# Reading a protein surface through nanobody variants: a DUF2249 domain

The target is a DUF2249 domain-containing protein from Burkholderiales, and the sequence shown may be one domain of a longer protein. The binder covers a surface with three parts. A stretch of strand, Glu56 to Gln62, offers its backbone along with the side chains of Tyr57, Ile59, Arg60 and Lys61, and Tyr67 and Trp72 lie on strands nearby. Helical residues contribute Leu44, Phe47, Arg48 and Glu51. A loop adds Arg41 and Glu42.

Target sequence: MNNDIQLDVRGLPPPEPMERVLELLPQINNGEKRLRMLIDREPLPLFRILESEQFEYSIRKQPDYSYEVIIWKKA

The binder is a nanobody, a single antibody domain that meets the target here through three loops, CDR1 to CDR3. Residues are numbered sequentially along each chain as shown.

Starting binder sequence: QVQLQESGGGSVQAGGSLKLSCAASGRTFSDLFMGWFRQAPGQDREFVATITTEGYTYYADSVKGRFTISRDNAKNTGYLQMNSLKPEDTAVYYCAAGLEMTVRSSEGLDYWGQGTQVTVSS

This is the structural model for those sequences.
Amino acid sequence: MNNDIQLDVRGLPPPEPMERVLELLPQINNGEKRLRMLIDREPLPLFRILESEQFEYSIRKQPDYSYEVIIWKKA
Amino acid sequence: QVQLQESGGGSVQAGGSLKLSCAASGRTFSDLFMGWFRQAPGQDREFVATITTEGYTYYADSVKGRFTISRDNAKNTGYLQMNSLKPEDTAVYYCAAGLEMTVRSSEGLDYWGQGTQVTVSS
Repeated sequence: MNNDIQLDVRGLPPPEPMERVLELLPQINNGEKRLRMLIDREPLPLFRILESEQFEYSIRKQPDYSYEVIIWKKA
Repeated sequence: QVQLQESGGGSVQAGGSLKLSCAASGRTFSDLFMGWFRQAPGQDREFVATITTEGYTYYADSVKGRFTISRDNAKNTGYLQMNSLKPEDTAVYYCAAGLEMTVRSSEGLDYWGQGTQVTVSS
């Protein structure tokens, strides 16, 4: 698997960014793909969910002050 | 560039408390993820705690409930409050920071301090 699932939720009002992410998590649950998300703010409620459901993630602050979050299933 | 300097280390008896500080010099501290890592003699460096730019925190299981990471962006300083210290907490503690954070990992944290010794005697 060499392509990430892409999700761009910049500019979307709450709760839509969270809803879009949660709809995609099942597609990465088998550990074969990662989710790459662009979002305007640190998605703090999401991080709690990811930990409880055994996902790992990284977050990078972008030059435009948005964030790139990469999510994958914990091995 | 960001430079990090730890302080607040020292010797305490088991059950005691210490508060570590990580002073940053530079203009981007508020944009940085930061964390604390530790290394005991003869062991690999291990994750202790991280805090995001907006204050979300992660802890190693071995320190949950005893340690609290925090930050004060106005003072360009991060902190690690360590309570109920055990001899097993003895290590050199390092502050680290960067524009990226991988949960419970040092990956993405490009700036590192020199370390401060914490010694917990029984």

In the starting model, the binder's CDR3 runs beside the target strand, with backbone hydrogen bonds from Leu99, Met101 and Val103 to Lys61, Ile59 and Tyr57. CDR2 sits over Glu42 and the helix, and CDR1 reaches Ile59, Lys61 and Tyr67. Every gain, loss and tie reported below is a computational prediction, as are the structures; none has been measured in a laboratory.

Each variant is compared with the reference, meaning the best design so far, which at first is the starting binder.

1. The first variant carries Tyr56Phe + Arg104Lys. In the reference, the binder's Tyr56 (CDR2) packs against the target's Leu44, and Arg104 (CDR3) forms a salt bridge with Glu51. By the score the variant is neither superior nor inferior, and the reference stays. Phe56 still packs on Leu44 and Lys104 still pairs with Glu51. Both substitutions are conservative, one keeping the aromatic ring and the other the positive charge, which probably explains the tie.

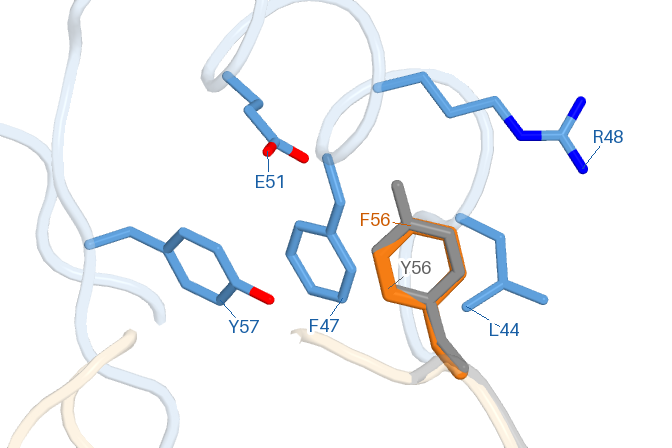
Tyr56Phe beside the target's Leu44, Phe47 and Glu51, with the old side chain in gray, the new one in orange and the target's residues in blue. The close-ups each come from a single predicted structure, whose polar contacts are dashed; some don't hold up in repeat predictions, and the text doesn't count them.

2. Next comes Phe33His + Glu100Pro. Phe33 (CDR1) packs on the target's Ile59 and Tyr67, while Glu100 (CDR3) packs on Arg60 and forms a salt bridge with it. This variant is far inferior by the score, so the reference is unchanged. The model does not place it reliably, and no new contacts can be read. A likely factor is that proline has no charge with which to hold Arg60, though the two substitutions cannot be separated.

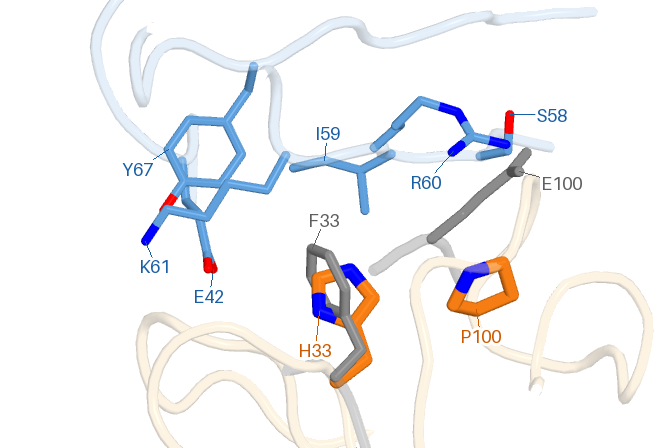
Phe33His and Glu100Pro, laid onto the earlier design's pose, near the target's Ile59, Arg60 and Tyr67.

3. Asp31Ile + Leu99Ile changes two residues that meet the target's Lys61. Asp31 (CDR1) forms a salt bridge with it, and Leu99 (CDR3) shares a backbone-to-backbone hydrogen bond with it. By the score, the variant is inferior to the reference, which remains in place. Its predicted pose is too uncertain to show what replaces those contacts. Isoleucine at 31 is uncharged and cannot form a salt bridge with Lys61, which may contribute.

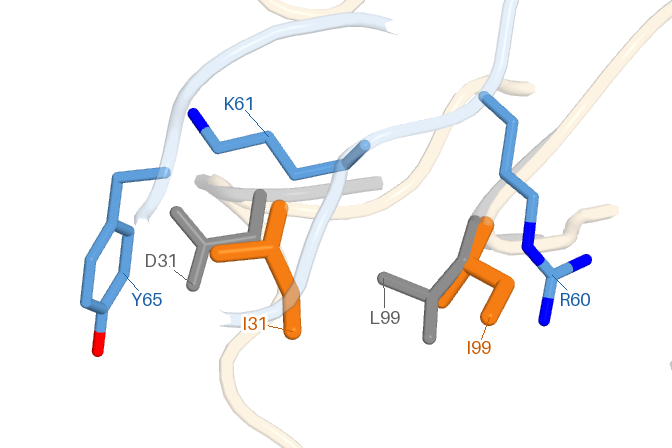
Asp31Ile and Leu99Ile near the target's Arg60, Lys61 and Tyr65.

4. Thr52Ile + Thr53Val + Glu100Asp changes CDR2 and CDR3 together. Thr52 hydrogen-bonds to the target's Glu42, Thr53 hydrogen-bonds to Glu42 and Tyr67, and Glu100 holds Arg60 by packing and a salt bridge. Far inferior by the score, the variant leaves the reference as it was. No dependable pose emerges. Isoleucine and valine have no side-chain group able to hydrogen-bond with Glu42, a plausible part of the loss; the share due to the shorter Asp100 is unknown.

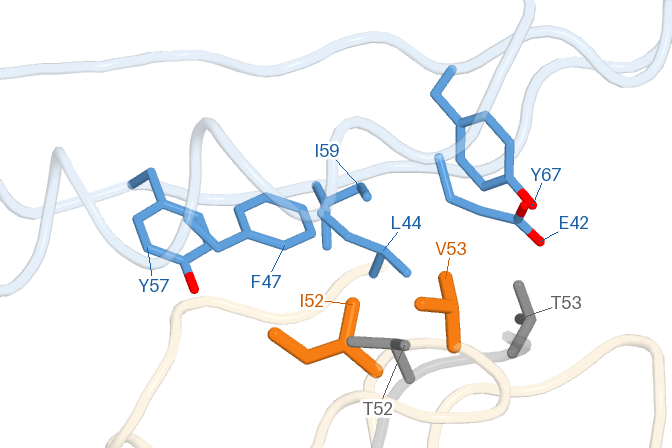
Thr52Ile and Thr53Val near the target's Glu42, Ile59 and Tyr67.

5. Phe33His + Thr102Gly + Arg104Leu touches three separate contacts: Phe33 on the target's Ile59 and Tyr67, Thr102 (CDR3) on Trp72, and the salt bridge between Arg104 and Glu51. The reference holds, because this variant is far inferior by the score. The model gives no trustworthy placement for it. One probable cost is that leucine has no charge to pair with Glu51, but any of the three could matter.

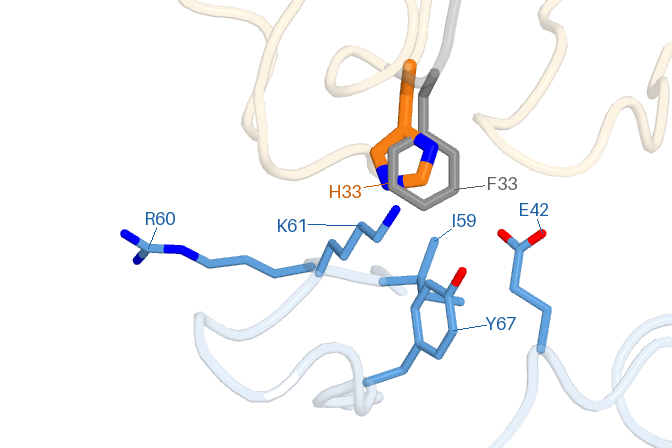
Phe33His near the target's Ile59, Lys61 and Tyr67.

6. Leu99Pro + Thr102Ser stays within CDR3. Leu99 contributes its backbone hydrogen bond with the target's Lys61, and Thr102 packs on Trp72. The result is inferior by the score, and the reference is kept. Again the interface cannot be read with confidence. Proline lacks the backbone hydrogen that such pairing often uses, which may be part of the cost, although no variant isolates it.

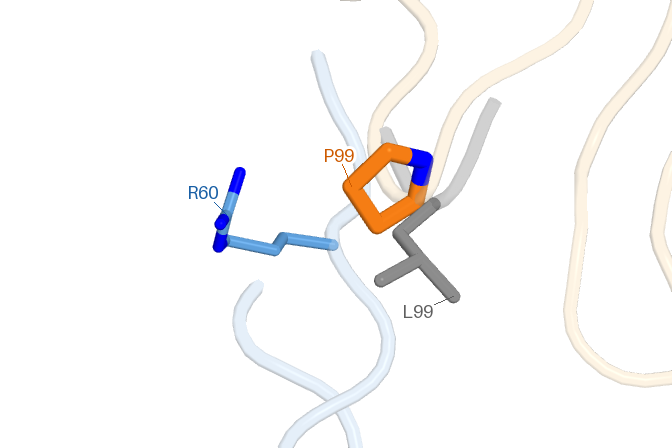
Leu99Pro near the target's Arg60.

7. With Phe33Val + Glu100Leu + Thr102Tyr, the contacts at stake are Phe33 on the target's Ile59 and Tyr67, Glu100 with Arg60, and Thr102 on Trp72. By the score this variant is far inferior, and the reference does not move. Its pose is unreliable. Leucine at 100 has no charge to offer Arg60, a reasonable partial explanation.

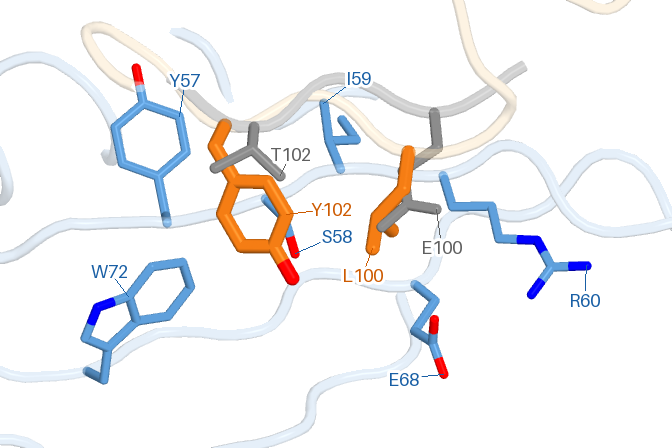
Glu100Leu and Thr102Tyr near the target's Arg60 and Trp72.

8. Asp31Tyr + Tyr56Leu + Arg104Tyr replaces residues in all three loops. Asp31 pairs with the target's Lys61, Tyr56 packs on Leu44, and Arg104 pairs with Glu51. The variant proves inferior by the score, so the reference carries on. The predicted complex is not settled enough to list contacts. Tyrosine is normally uncharged, so both salt bridges lose a partner, which may account for some of the drop.

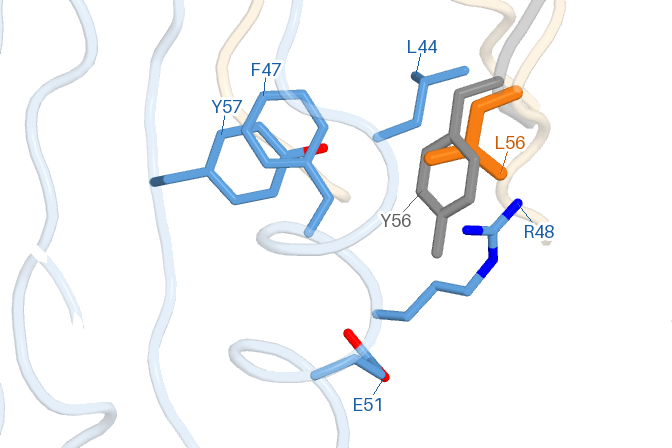
Tyr56Leu near the target's Leu44, Phe47 and Glu51.

9. Phe33Leu + Thr53Tyr pairs CDR1 with CDR2. Phe33 packs on the target's Ile59 and Tyr67; Thr53 hydrogen-bonds to Glu42 and Tyr67. Set against the reference, which stays, the variant is far inferior by the score. No firm pose is available. Tyrosine is much bulkier than threonine and may not fit in the same space, but the effect of losing phenylalanine's ring cannot be told apart from it.

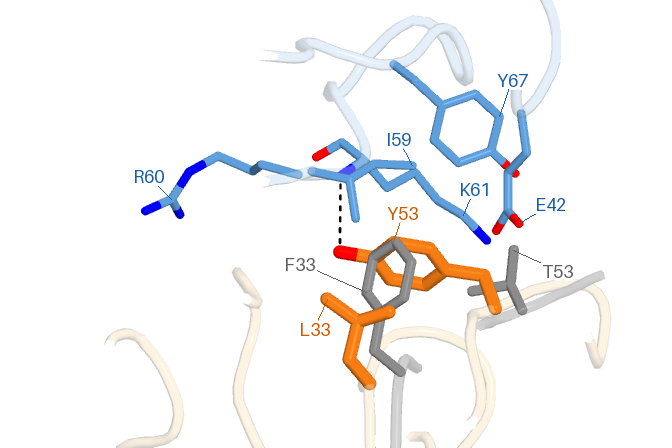
Phe33Leu and Thr53Tyr near the target's Glu42, Ile59 and Tyr67.

10. Asp31Glu + Leu99Arg + Val103Ser starts from Asp31's salt bridge with the target's Lys61, Leu99's backbone bond to the same residue, and Val103 (CDR3), which packs on Tyr57 and bonds to it backbone to backbone. This variant is superior by the score and becomes the reference, so all three substitutions carry forward. Glu31 has no steady contact, and Arg99 keeps the backbone bond. Ser103 keeps its contacts and adds a side-chain hydrogen bond to Tyr57's backbone. Elsewhere, Tyr56 gains a hydrogen bond to Glu51, while Arg104 loses its salt bridge there. With gains and losses mixed, the contacts do not settle the cause.

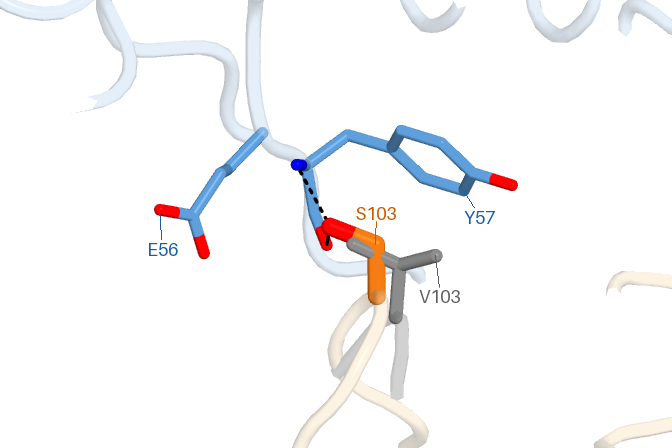
Val103Ser beside the target's Glu56 and Tyr57.

11. Glu54Ser + Arg99Lys follows. Glu54 (CDR2) bonds to the target's Glu42 through its backbone and also hydrogen-bonds to Tyr67, yet it sets a negative charge close to Glu42. Arg99 has its backbone bond to Lys61. The variant is on a par with the reference by the score, and the reference is retained. Ser54 keeps the backbone bond and adds a side-chain one to Glu42, and Lys99 keeps its own. Relief from the like charges may offset the lost bond to Tyr67.

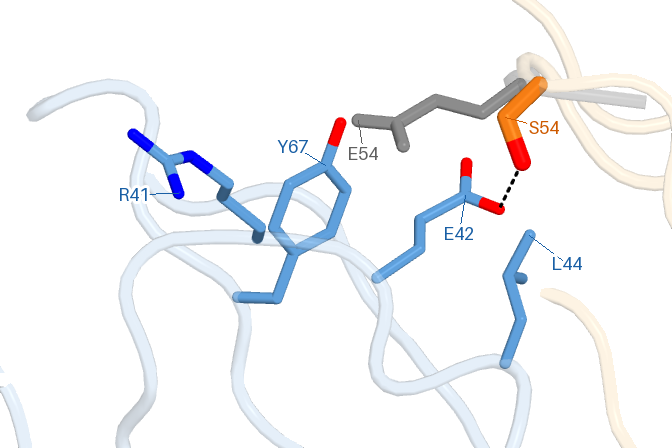
Glu54Ser near the target's Arg41, Glu42 and Tyr67.

12. Thr52Met + Ser103Val exchanges two polar residues for greasier ones. Thr52 hydrogen-bonds to the target's Glu42; Ser103 packs on Tyr57 and bonds to its backbone through both backbone and side chain. By the score, inferior is the verdict, and the reference stands. Met52 now packs on Glu42, Phe47 and Ile59, and Val103 keeps its packing and backbone bond. Two side-chain hydrogen bonds are gone, which the added packing may not repay.

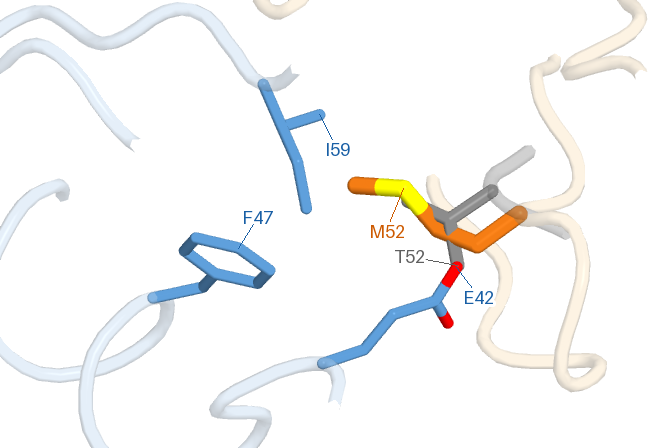
Thr52Met near the target's Glu42, Phe47 and Ile59.

13. Tyr56Val + Ser103His alters two well-connected positions. In this reference Tyr56 packs on the target's Leu44, Phe47 and Glu51 and hydrogen-bonds to Glu51, while Ser103 lies against Tyr57 with its hydrogen bonds. The variant is far inferior by the score, and the reference is not replaced. Its contacts cannot be modelled with confidence. Valine is smaller than tyrosine and cannot hydrogen-bond through its side chain, which could explain part of the fall.

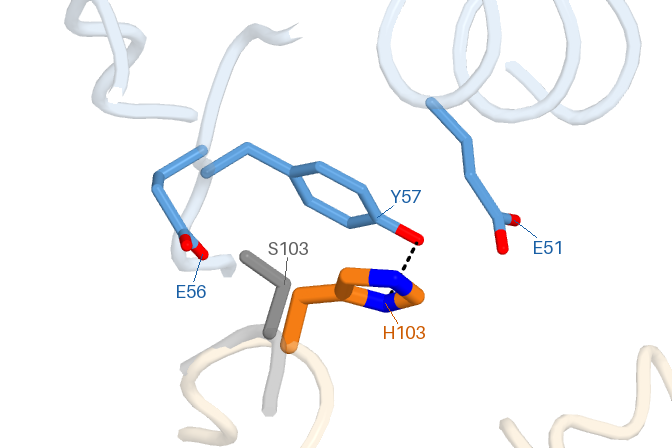
Ser103His near the target's Glu51, Glu56 and Tyr57.

14. Tyr56Asn + Tyr58Leu works within CDR2. Tyr56 has the contacts just described, and Tyr58 packs on the target's Glu51. The score puts this variant level with the reference, neither superior nor inferior, so nothing carries forward. Asn56 packs on Leu44 and Phe47 and hydrogen-bonds to Glu42 instead of Glu51; Leu58 still packs on Glu51. One polar contact replacing another may be why the balance holds.

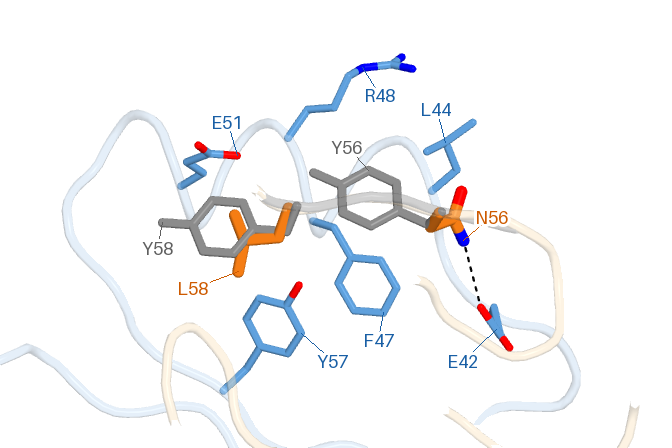
Tyr56Asn and Tyr58Leu near the target's Glu42, Leu44, Phe47 and Glu51.

15. Glu54Ser + Arg99Lys + Ser103Val repeats the pair from variant 11 and adds a third substitution, at Ser103, which touches the target's Tyr57. This one is inferior by the score, and the reference persists. Ser54 now bonds to Glu42 only through its side chain, Lys99 keeps its backbone bond, and Val103 keeps all but its side-chain bond to Tyr57's backbone. Tyr56 also loses its contacts with Glu51. Since the pair alone ties, Ser103Val appears to be the costly step in this setting, perhaps because valine's side chain cannot hydrogen-bond.

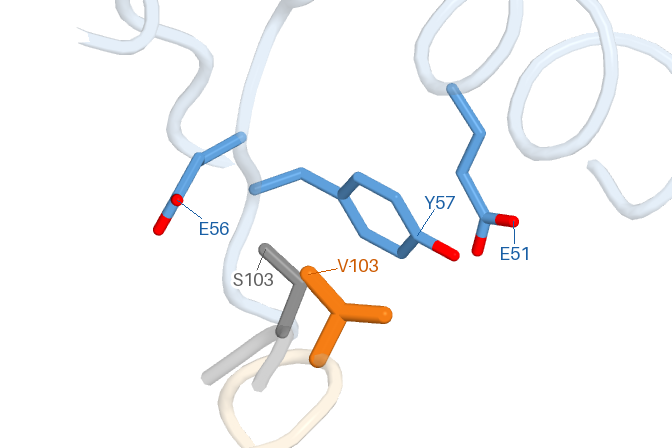
Ser103Val near the target's Glu51, Glu56 and Tyr57.

16. Tyr58Leu + Arg104Gln takes up Tyr58, which packs on the target's Glu51, and Arg104, whose positive charge now sits near that of Lys74. The variant is superior by the score and becomes the reference, with Leu58 and Gln104 carried forward. Leu58 packs on Glu51 as before, and Gln104 makes no steady contact. Removing the repulsion between like charges is a plausible reason, though Tyr58Leu may contribute.

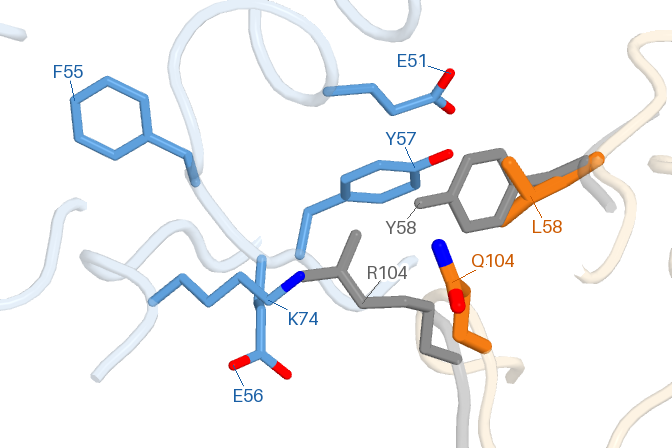
Tyr58Leu and Arg104Gln near the target's Glu51, Tyr57 and Lys74.

17. Leu58Asn + Ser103Val revisits two positions. Leu58 packs on the target's Glu51, and Ser103 holds Tyr57 by packing and hydrogen bonds. By the score the variant is far superior, and it takes over as the reference with Asn58 and Val103. Asn58 hydrogen-bonds to Glu51, while Val103 packs on both Glu56 and Tyr57 and keeps its backbone bond. A polar side chain suits the charged Glu51 better than a greasy one, a likely but unisolated contribution.

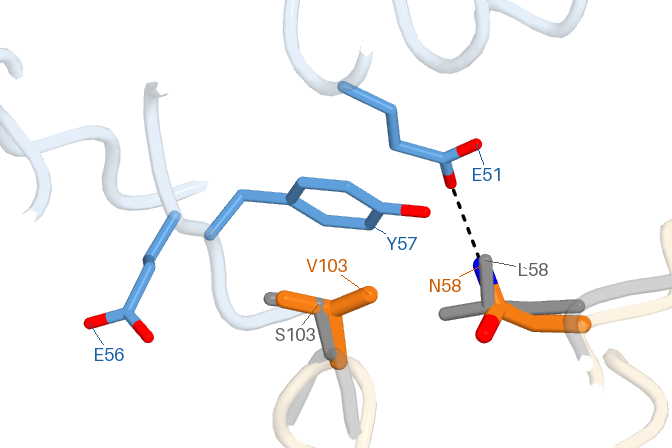
Leu58Asn and Ser103Val near the target's Glu51, Glu56 and Tyr57.

18. Tyr56Gly + Val103Ala trims two side chains. Tyr56 packs on the target's Leu44, Phe47, Arg48 and Glu51 and hydrogen-bonds to Glu51; Val103 packs on Glu56 and Tyr57. The variant is far inferior by the score, and the reference remains. Gly56 has only a marginal contact with Leu44, and Ala103 loses Glu56 but keeps Tyr57. Glycine has no side chain to cover the helix, probably a large part of the loss.

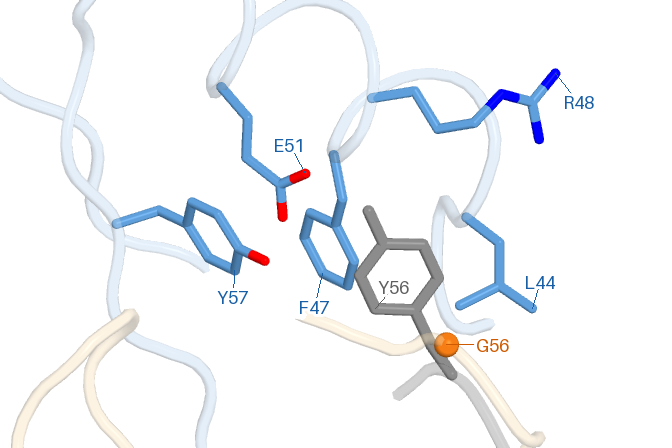
Tyr56Gly near the target's Leu44, Phe47, Arg48 and Glu51.

The best design overall is therefore variant 17. It differs from the starting binder by Asp31Glu + Tyr58Asn + Leu99Arg + Arg104Gln, with Val103 back to its original identity, and it is far superior to the start by the score.

Final binder sequence: QVQLQESGGGSVQAGGSLKLSCAASGRTFSELFMGWFRQAPGQDREFVATITTEGYTNYADSVKGRFTISRDNAKNTGYLQMNSLKPEDTAVYYCAAGREMTVQSSEGLDYWGQGTQVTVSS

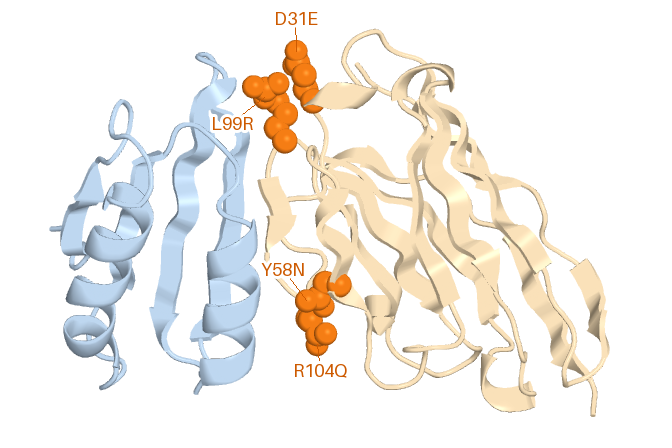
The whole final complex, with the target in pale blue, the binder in pale orange and the side chains that differ from the start as orange spheres.

## What this target wants from a binder

The predictions favor a CDR3 that lies along the target's strand, keeping backbone hydrogen bonds to Tyr57, Ile59 and Lys61 through positions 103, 101 and 99. At 99, arginine and lysine both keep that bond, while variants with isoleucine or proline fall behind. Position 103 depends on its surroundings: valine looks costly in one setting yet belongs to the best design, and variants with histidine or alanine do far worse.

Around that strand, the predictions favor a large, greasy aromatic residue at 33, against Ile59, Arg60 and Tyr67; every variant with histidine, valine or leucine there is far inferior. They favor glutamate at 100, where its charge meets Arg60, and threonine at 102, against Trp72. All of these losses came in combinations, so the individual costs are uncertain.

Over the loop and helix, threonine, small and able to hydrogen-bond, suits positions 52 and 53, facing Glu42, and position 54 appears to tolerate serine. Position 56 needs a side chain that covers Leu44 and Phe47. Tyrosine does this well, and phenylalanine and asparagine appear tolerated, but variants with leucine, valine or glycine lose ground. Asparagine at 58 offers Glu51 a hydrogen bond.

Charge needs care. A positive residue at 104 can pair with Glu51, but when it sits near Lys74 instead, neutral glutamine looks preferable. An acidic residue at 31 is compatible with the best design, though its salt bridge to Lys61 does not seem essential. The predictions advise against proline in the strand-pairing part of CDR3, lost charge opposite Arg60, and side chains too small to cover the helix.